# A helical minibinder against an alphaproteobacterial cupin

Target, a cupin from Alphaproteobacteria: MTTGNINQIDPAQWDPALDAVAAAPANHKVLFENDNLRVLEVTLQAEEEEPVHHHRWPSVFVFDSVGGPIHDISPDGTVLPDNRDVIRAVEAWDGKGCLVVHPMAPQPAGRVLNKSGKLVHGIRIEMKR

Starting binder, 63 residues: MTEEQRTKYTAISFIKKFLKTLNKELRKTKGNKGKAARRAMYKEEIRIIEAVIAQFREELAAS

Computed backbone of the complex, before any changes:
């Protein structure tokens, strides 16, 4: 629907072909999955852009490497501001150990561009609730 | 150590960090009626996450 915003659709109805594992398999390795959760190892190199994908479940991200800016680019090509929860967490982080970002809302379909100059790496736990 | 084993050890380590965060949030919100739903979510997440850790440990022990 040309007048609808993907953010206003129940995430359970989002296109399964754009699920992160289906659409960006090079960046999202499934380590475990059952009816309650999915555990992904996520890798995004400096200057790499992920294909269009979504994450339909609330999640937590545990990073051992991350920096900002990280841009979301909507399917229509609009560059959105940096992911505010992740960037806010990075700015407060002392850089030691791992950074835990929780909660993270479902993220509608977009391309994810890593402009931070650093590897993005960590474990994303998606809560199927 | 195989790559698969290393990945499971790494995943356990990361998941334990989240578990620590959840337990900390439960302690911080104890008795806060405004956070009852959030606390219930944390408890369920802890239960599920502990089962995942146990599953990975069993798989590592069998490998």
């Amino acid at each position: 629907m040309t007048t609808g915003n993907i953010n206003q659709i129940d995430p359970a109805q989002w296109d399964p072909a754009l699920d992160a594992v289906a659409a960006a398999p090079a960046n999202h390795k499934v380590l475990f999955e059952n009816d309650n959760l999915r555990v992904l190892e996520v890798t995004l190199q400096a200057e790499e852009e992920e294909p269009v994908h979504h994450h339909r479940w609330p999640s937590v991200f545990v990073f051992d490497s991350v920096g900002g800016p990280i841009h979301d680019i909507s399917p229509d090509g609009t560059v959105l501001p940096d992911n505010r929860d992740v960037i806010r967490a990075v700015e407060a982080w002392d850089g030691k150990g791992c950074l835990v970002v929780h909660p993270m809302a479902p993220q509608p379909a977009g391309r994810v561009l890593n402009k931070s100059g650093k590897l993005v790496h960590g474990i994303r736990i998606e809560m199927k609730r | 150590m195989t790559e698969e084993q290393r990945t499971k050890y790494t995943a356990i380590s990361f998941i334990k960090k989240f578990l620590k965060t959840l337990n900390k949030e439960l302690r911080k919100t104890k008795g806060n009626k405004g956070k009852a739903a959030r606390r219930a979510m944390y408890k369920e997440e802890i239960r599920i996450i502990e089962a995942v850790i146990a599953q990975f440990r069993e798989e590592l022990a069998a490998s």

The site is a largely hydrophobic face of the cupin's strands, including L31, F32, L37, V60, V62, I125 and M127, bordered by loop residues such as H102 and R129. The binder lays two helices across it. Helix 1 presents T7, F14, K17, F18 and T21, and helix 2 presents Y42, E45, I48, V52 and F56.

All structures and binding outcomes here are computed predictions, not measurements. Each variant is made from, and ranked against, the parent sequence, meaning the best design so far.

## Helix 2 beside the target's H102 and R129

E45W replaces a binder glutamate that forms a salt bridge with target R129. The variant ranks far lower and cannot be placed reliably on the target. It gives up a charge pair, and the bulky indole presumably finds no good fit in these surroundings.

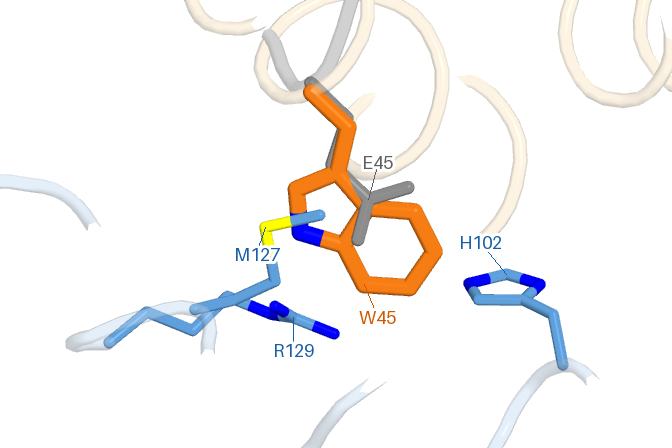
E45W laid onto the parent's pose near target H102, M127 and R129, with the old side chain gray, the new one orange and target residues blue. The close-ups each come from a single predicted structure, whose polar contacts are dashed; the text counts only contacts that most of the models share.

One turn away, M41Q changes a methionine that only grazes target H102 and R129. This ranks far lower too, with an uncertain binding mode. Glutamine is similar in length but more polar, so nonpolar character may matter here, although such light contacts hardly explain the size of the drop.

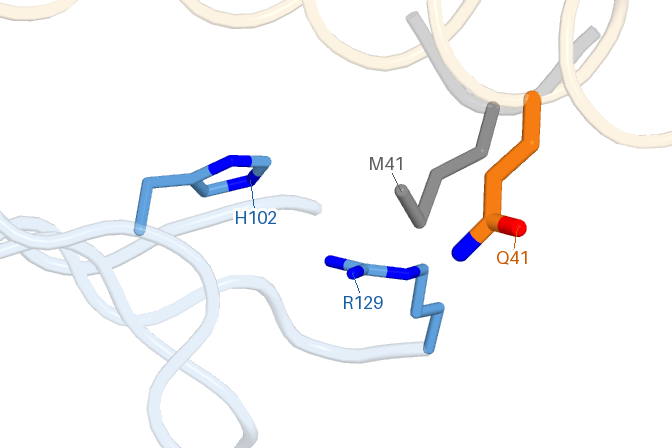
M41Q laid onto the parent's pose, with target H102 and R129.

## Helix 1 across the strands

In F14K/Q55Y, the outgoing phenylalanine rests on target V62, D64, G122 and I123, while the glutamine just brushes target F32. The pair ranks lower, and the binder docks differently: K14 lies against target L31, and Y55 packs on target N36 and L37, hydrogen bonding to the former. Replacing a well-packed ring with a charge is a plausible cause, but the two edits are not separated.

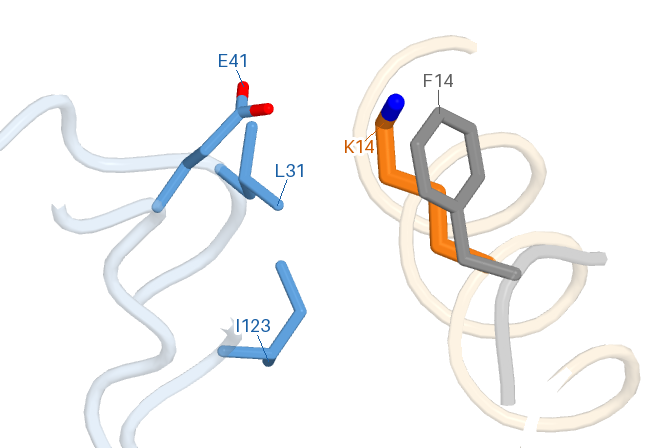
F14K with target L31, E41 and I123, the old binder laid onto the new pose.

T21L/R47G alters a threonine that sits against target V100 and an arginine with no persistent target contact. The rank is essentially unchanged, and the parent sequence is kept. Neither new residue holds a contact, which suggests that the threonine's packing contributes little in this background.

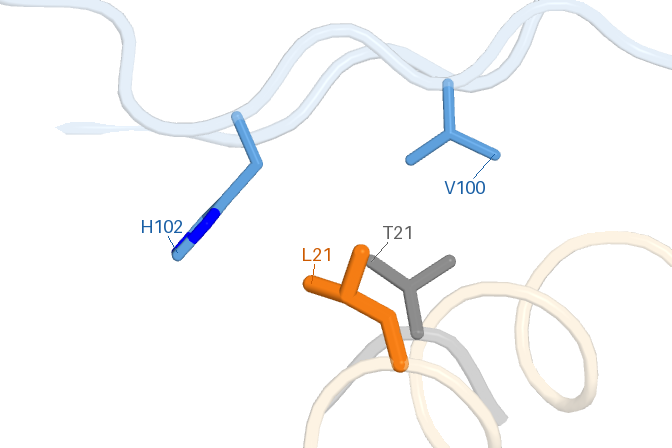
T21L beside target V100 and H102.

I15A trims an isoleucine in marginal contact with target I125. It ranks lower, and the model settles on no clear pose. The isoleucine may supply hydrophobic bulk that supports the interface or the pairing of the helices.

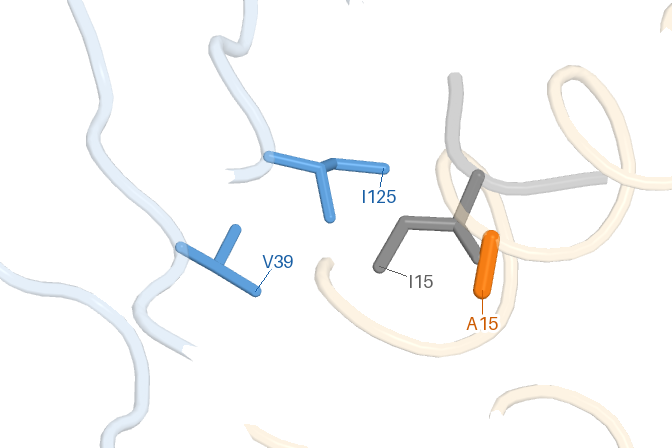
I15A beside target V39 and I125.

## Around the target's H102 and M127

M41D puts a short acid in place of the methionine that skims target H102 and R129. The variant ranks far lower, without a dependable pose. A nearby arginine is apparently not enough to make a carboxylate welcome, and aspartate is also a poor helix former.

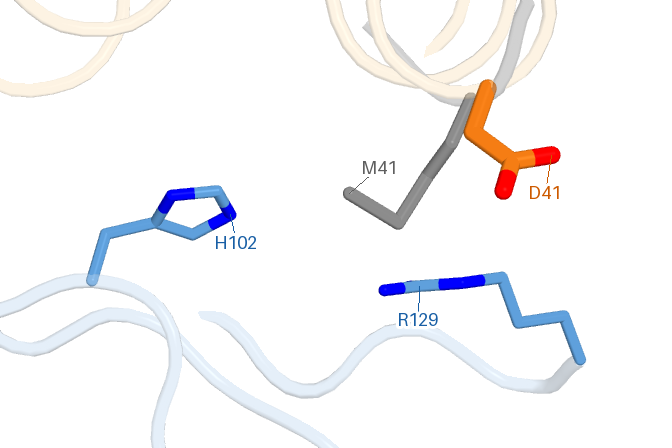
M41D laid onto the parent's pose, with target H102 and R129.

M41Y/E45Q changes that same methionine along with the glutamate paired to target R129. Again the result ranks far lower, and its docking is unresolved. Glutamine cannot keep the salt bridge and tyrosine is broader and stiffer than methionine, so either edit could be responsible.

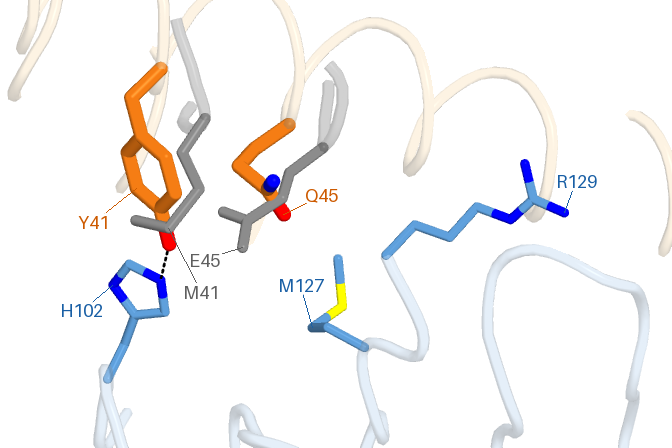
M41Y/E45Q with target H102, M127 and R129.

F18Y adds a hydroxyl to a binder ring that lies against target V60, H102 and M127. That one addition ranks far lower and leaves no trustworthy complex. The ring probably sits in tight quarters, with neither room nor a hydrogen-bond partner for the hydroxyl.

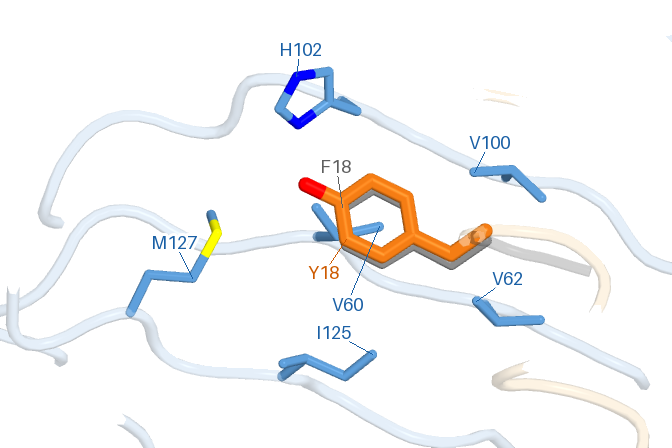
F18Y among target V60, V62, H102 and M127.

## The middle of the hydrophobic face

I49R replaces a helix 2 isoleucine that only just reaches target L37 and M127. It ranks far lower, with no well-defined placement. A long, charged side chain would probably be costly to bury against these nonpolar residues.

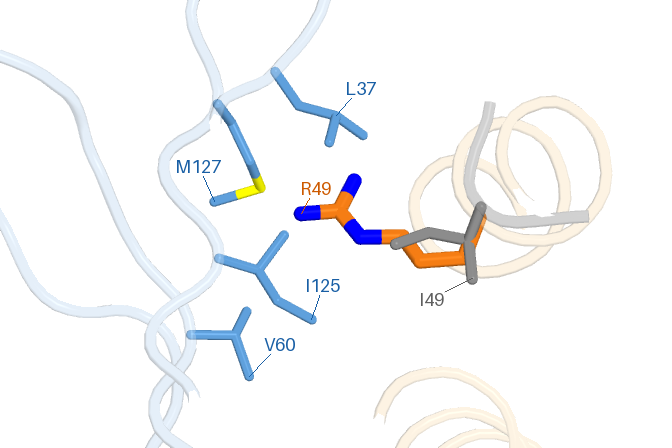
I49R with target L37, V60, I125 and M127.

I49W/F56W enlarges both that isoleucine and the phenylalanine resting on target L31 and F32. The double variant ranks far lower, and its pose is doubtful. Both positions stay hydrophobic, so excess bulk at one or both is the likely trouble.

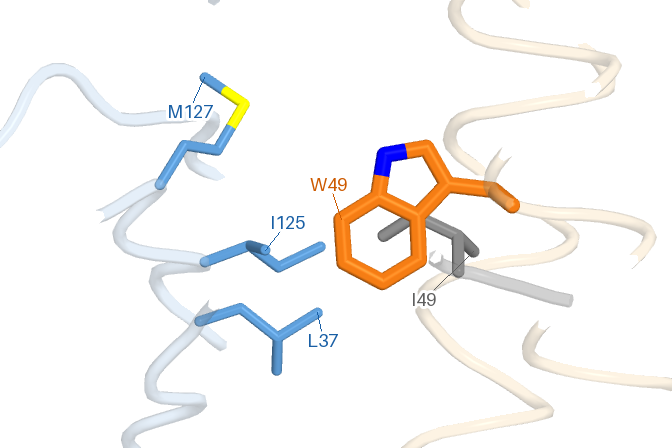
I49W with target L37, I125 and M127.

I49V takes a single carbon from the same side chain near target L37 and M127. Even this ranks far lower and fails to dock convincingly. The sparse contacts do not account for such sensitivity; isoleucine's exact shape may help hold the binder's helices together.

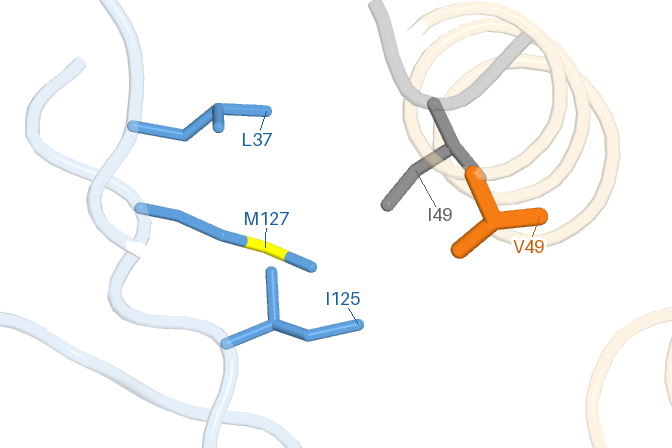
I49V with target L37, I125 and M127.

A11V/E45L edits an alanine lightly touching target L31 and the glutamate that pairs with target R129. The combination ranks far lower, with no reliable structure to inspect. Loss of the salt bridge could explain it, as could crowding by a branched valine on helix 1.

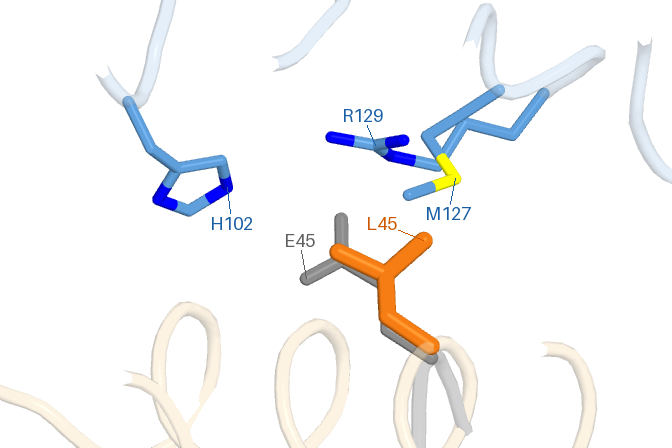
E45L laid onto the parent's pose, with target H102, M127 and R129.

## Helix 1 over the target's V60, V62 and V100

F14A/Q55E removes the ring covering target V62, D64, G122 and I123, and puts a charge on a residue at the fringe of target F32. It ranks far lower and yields no secure pose. Lost aromatic packing is a reasonable suspect, though the glutamate may contribute. The starting design is still the parent sequence.

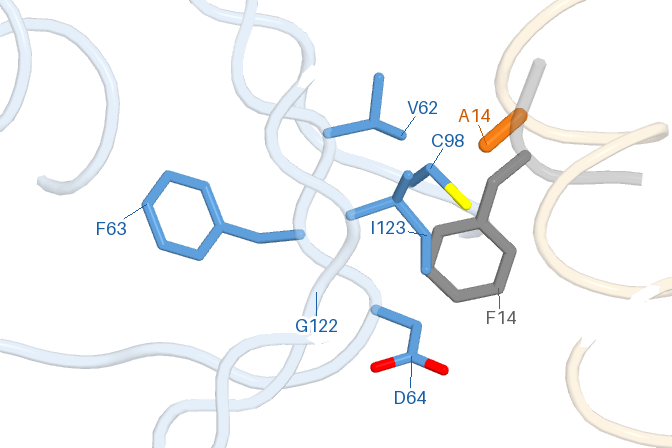
F14A with target V62, D64, G122 and I123.

F18A cuts the ring that contacts target V60, H102 and M127 down to a methyl group. The variant ranks far higher and becomes the parent sequence. A18 still touches target V60, while binder L22 and E25 now pack against target H102, with E25 also hydrogen bonding to it. The phenylalanine seems to have been holding this part of helix 1 away from the target, which would also explain why the still larger tyrosine fares badly. A residue can make many contacts and yet be in the way.

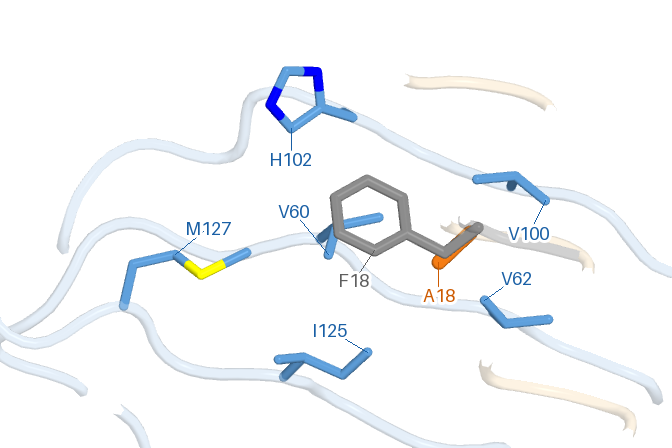
F18A among target V60, V62, H102 and M127.

With F18A carried forward, T21W replaces the threonine lying on target V100. This variant ranks far lower. W21 still meets V100, and binder E45 gains packing on target H102, but binder A18 leaves target V60 and binder E25 loses both its packing and its hydrogen bond to H102. The indole probably props the helix away, something the smaller leucine tried earlier need not do.

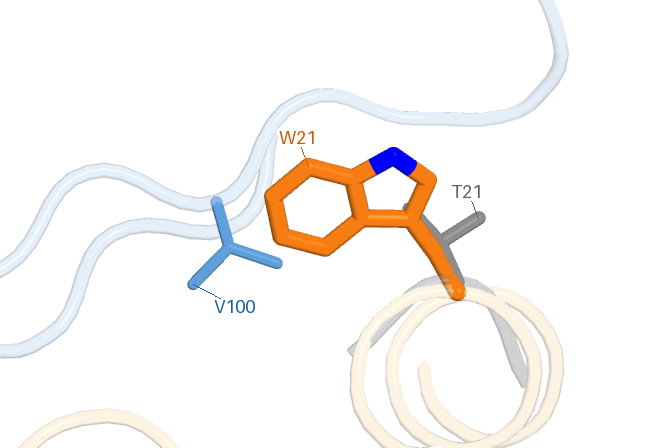
T21W beside target V100, the old binder laid onto the new pose.

F14A now comes alone, removing the ring from target V62, D64, G122 and I123. It ranks far lower than the parent sequence. Alanine keeps only V62 and I123 of those partners, and the hydrogen bond from binder E25 to target H102 disappears. Here the loss belongs to position 14, and it suggests that the patch needs a broad nonpolar surface, which neither alanine nor lysine offers.

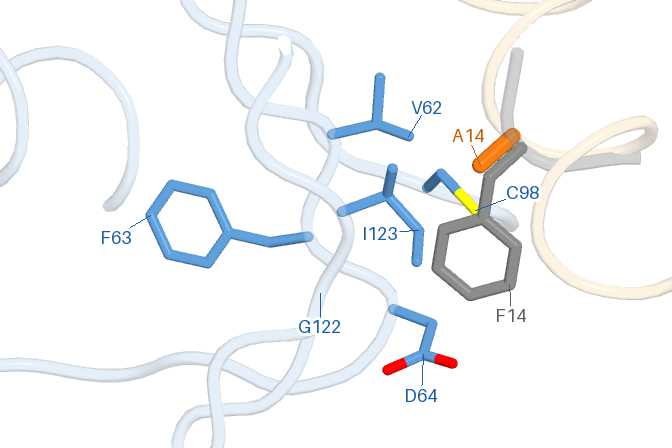
F14A against target V62, F63, D64, C98, G122 and I123.

## The loop rim and the L31/F32 edge

E45W is next made in the A18 background, where the glutamate hydrogen bonds to target H102, packs on M127 and pairs with R129. The variant ranks higher and takes over as the parent sequence. W45 spreads over target P58, V60, P103 and M127 and hydrogen bonds to the backbone of R129. Binder T21, L22 and I48 gain packing on target H102, V60 and M127, respectively. In exchange, binder I15 and A18 lose their packing on target I125 and V60, and binder E25 loses its hydrogen bond to H102.

This sequence differs from the first E45W variant only at position 18. Since F18 also contacts target V60 and M127, the two rings probably compete for the same space, and tryptophan can repay the lost salt bridge only once the phenylalanine is gone.

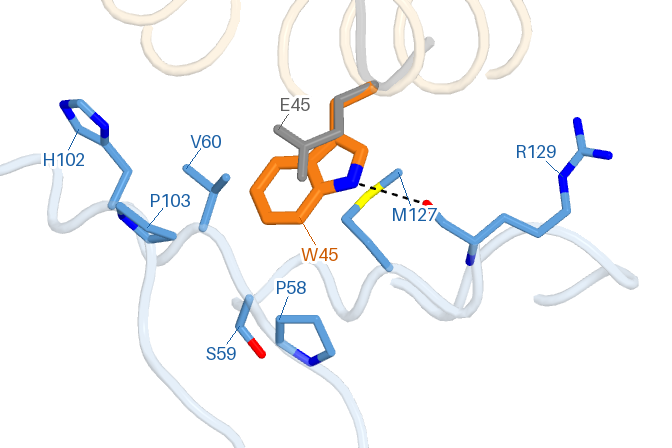
E45W with target P58, V60, H102, P103, M127 and R129.

I15L/F56L changes an isoleucine in slight contact with target I125 and a phenylalanine packed against target F32. Together they rank higher, and both join the parent sequence. L15 now packs on I125 and L56 keeps F32. Binder E3 gains a salt bridge to target K29 and binder A11 settles on target L31, while binder I49 loses its packing on I125. Leucine's shape and helix preference may seat this end of the binder better, but the credit cannot be divided between the edits.

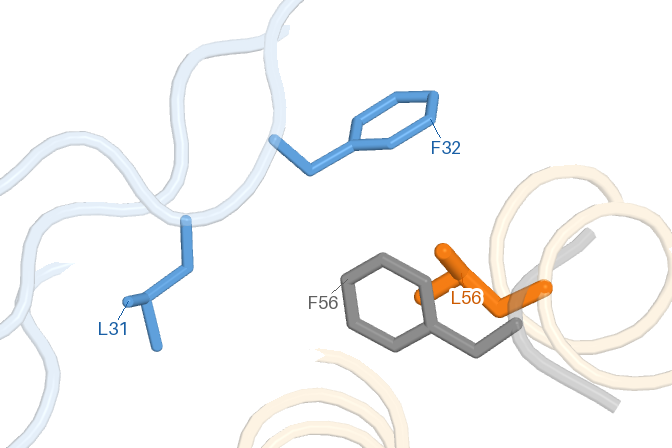
F56L beside target L31 and F32.

T21V/W45I replaces the threonine on target V100 and H102, and the tryptophan that covers target P58, V60, P103 and M127 and bonds to the R129 backbone. The variant ranks far lower, so neither edit is kept. The pose shifts, with V21 on target C98 and I45 on target V60 and H102. Binder L15 moves from target I125 to I123, binder F14 picks up target F63, and binder A11 leaves target L31. At target K29, a hydrogen bond from binder T7 replaces the E3 salt bridge. Isoleucine probably cannot fill the indole's place, and its side chain cannot hydrogen bond, though T21V may share the blame.

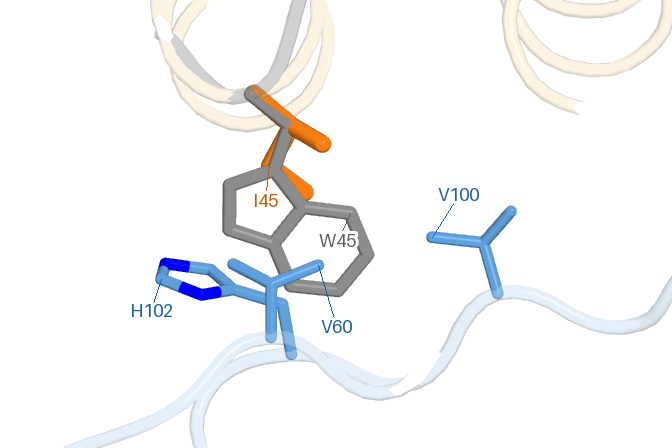
W45I with target V60, V100 and H102, the old binder laid onto the new pose.

## The interface as a whole

The best design overall is I15L/F18A/E45W/F56L, which ranks far higher than the start and has a confidently predicted interface.

Its sequence: MTEEQRTKYTAISFLKKALKTLNKELRKTKGNKGKAARRAMYKEWIRIIEAVIAQLREELAAS

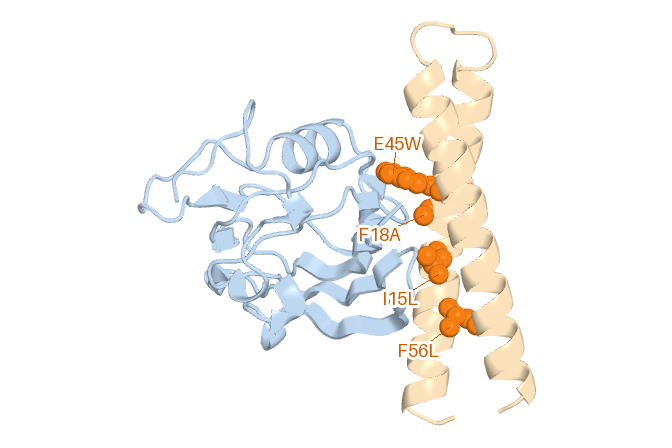
The final complex, with the target pale blue, the binder pale orange and the side chains that differ from the start as orange spheres.

On helix 1, the predictions favor a phenylalanine at position 14 over target V62 and I123, together with a small residue at 18. That small side chain appears to let binder T21, L22 and E25 gather around target H102. On helix 2 they favor tryptophan at 45, against target P58, V60, P103 and M127, provided position 18 leaves it room. Binder R38, M41 and Y42 surround target P103, with Y42 also hydrogen bonding to H102.

Elsewhere the predictions favor medium-sized aliphatic side chains: binder L15 on target I125, binder I48 and I49 on target M127, and binder V52 and L56 on target F32, with the two leucines supported only as a pair. Binder M41 and I49 are best retained, however light their contacts look. The changes to avoid are polar replacements at 41, a change of size or charge at 49, alanine at 14 or 15, tryptophan at 21 and an aromatic ring at 18.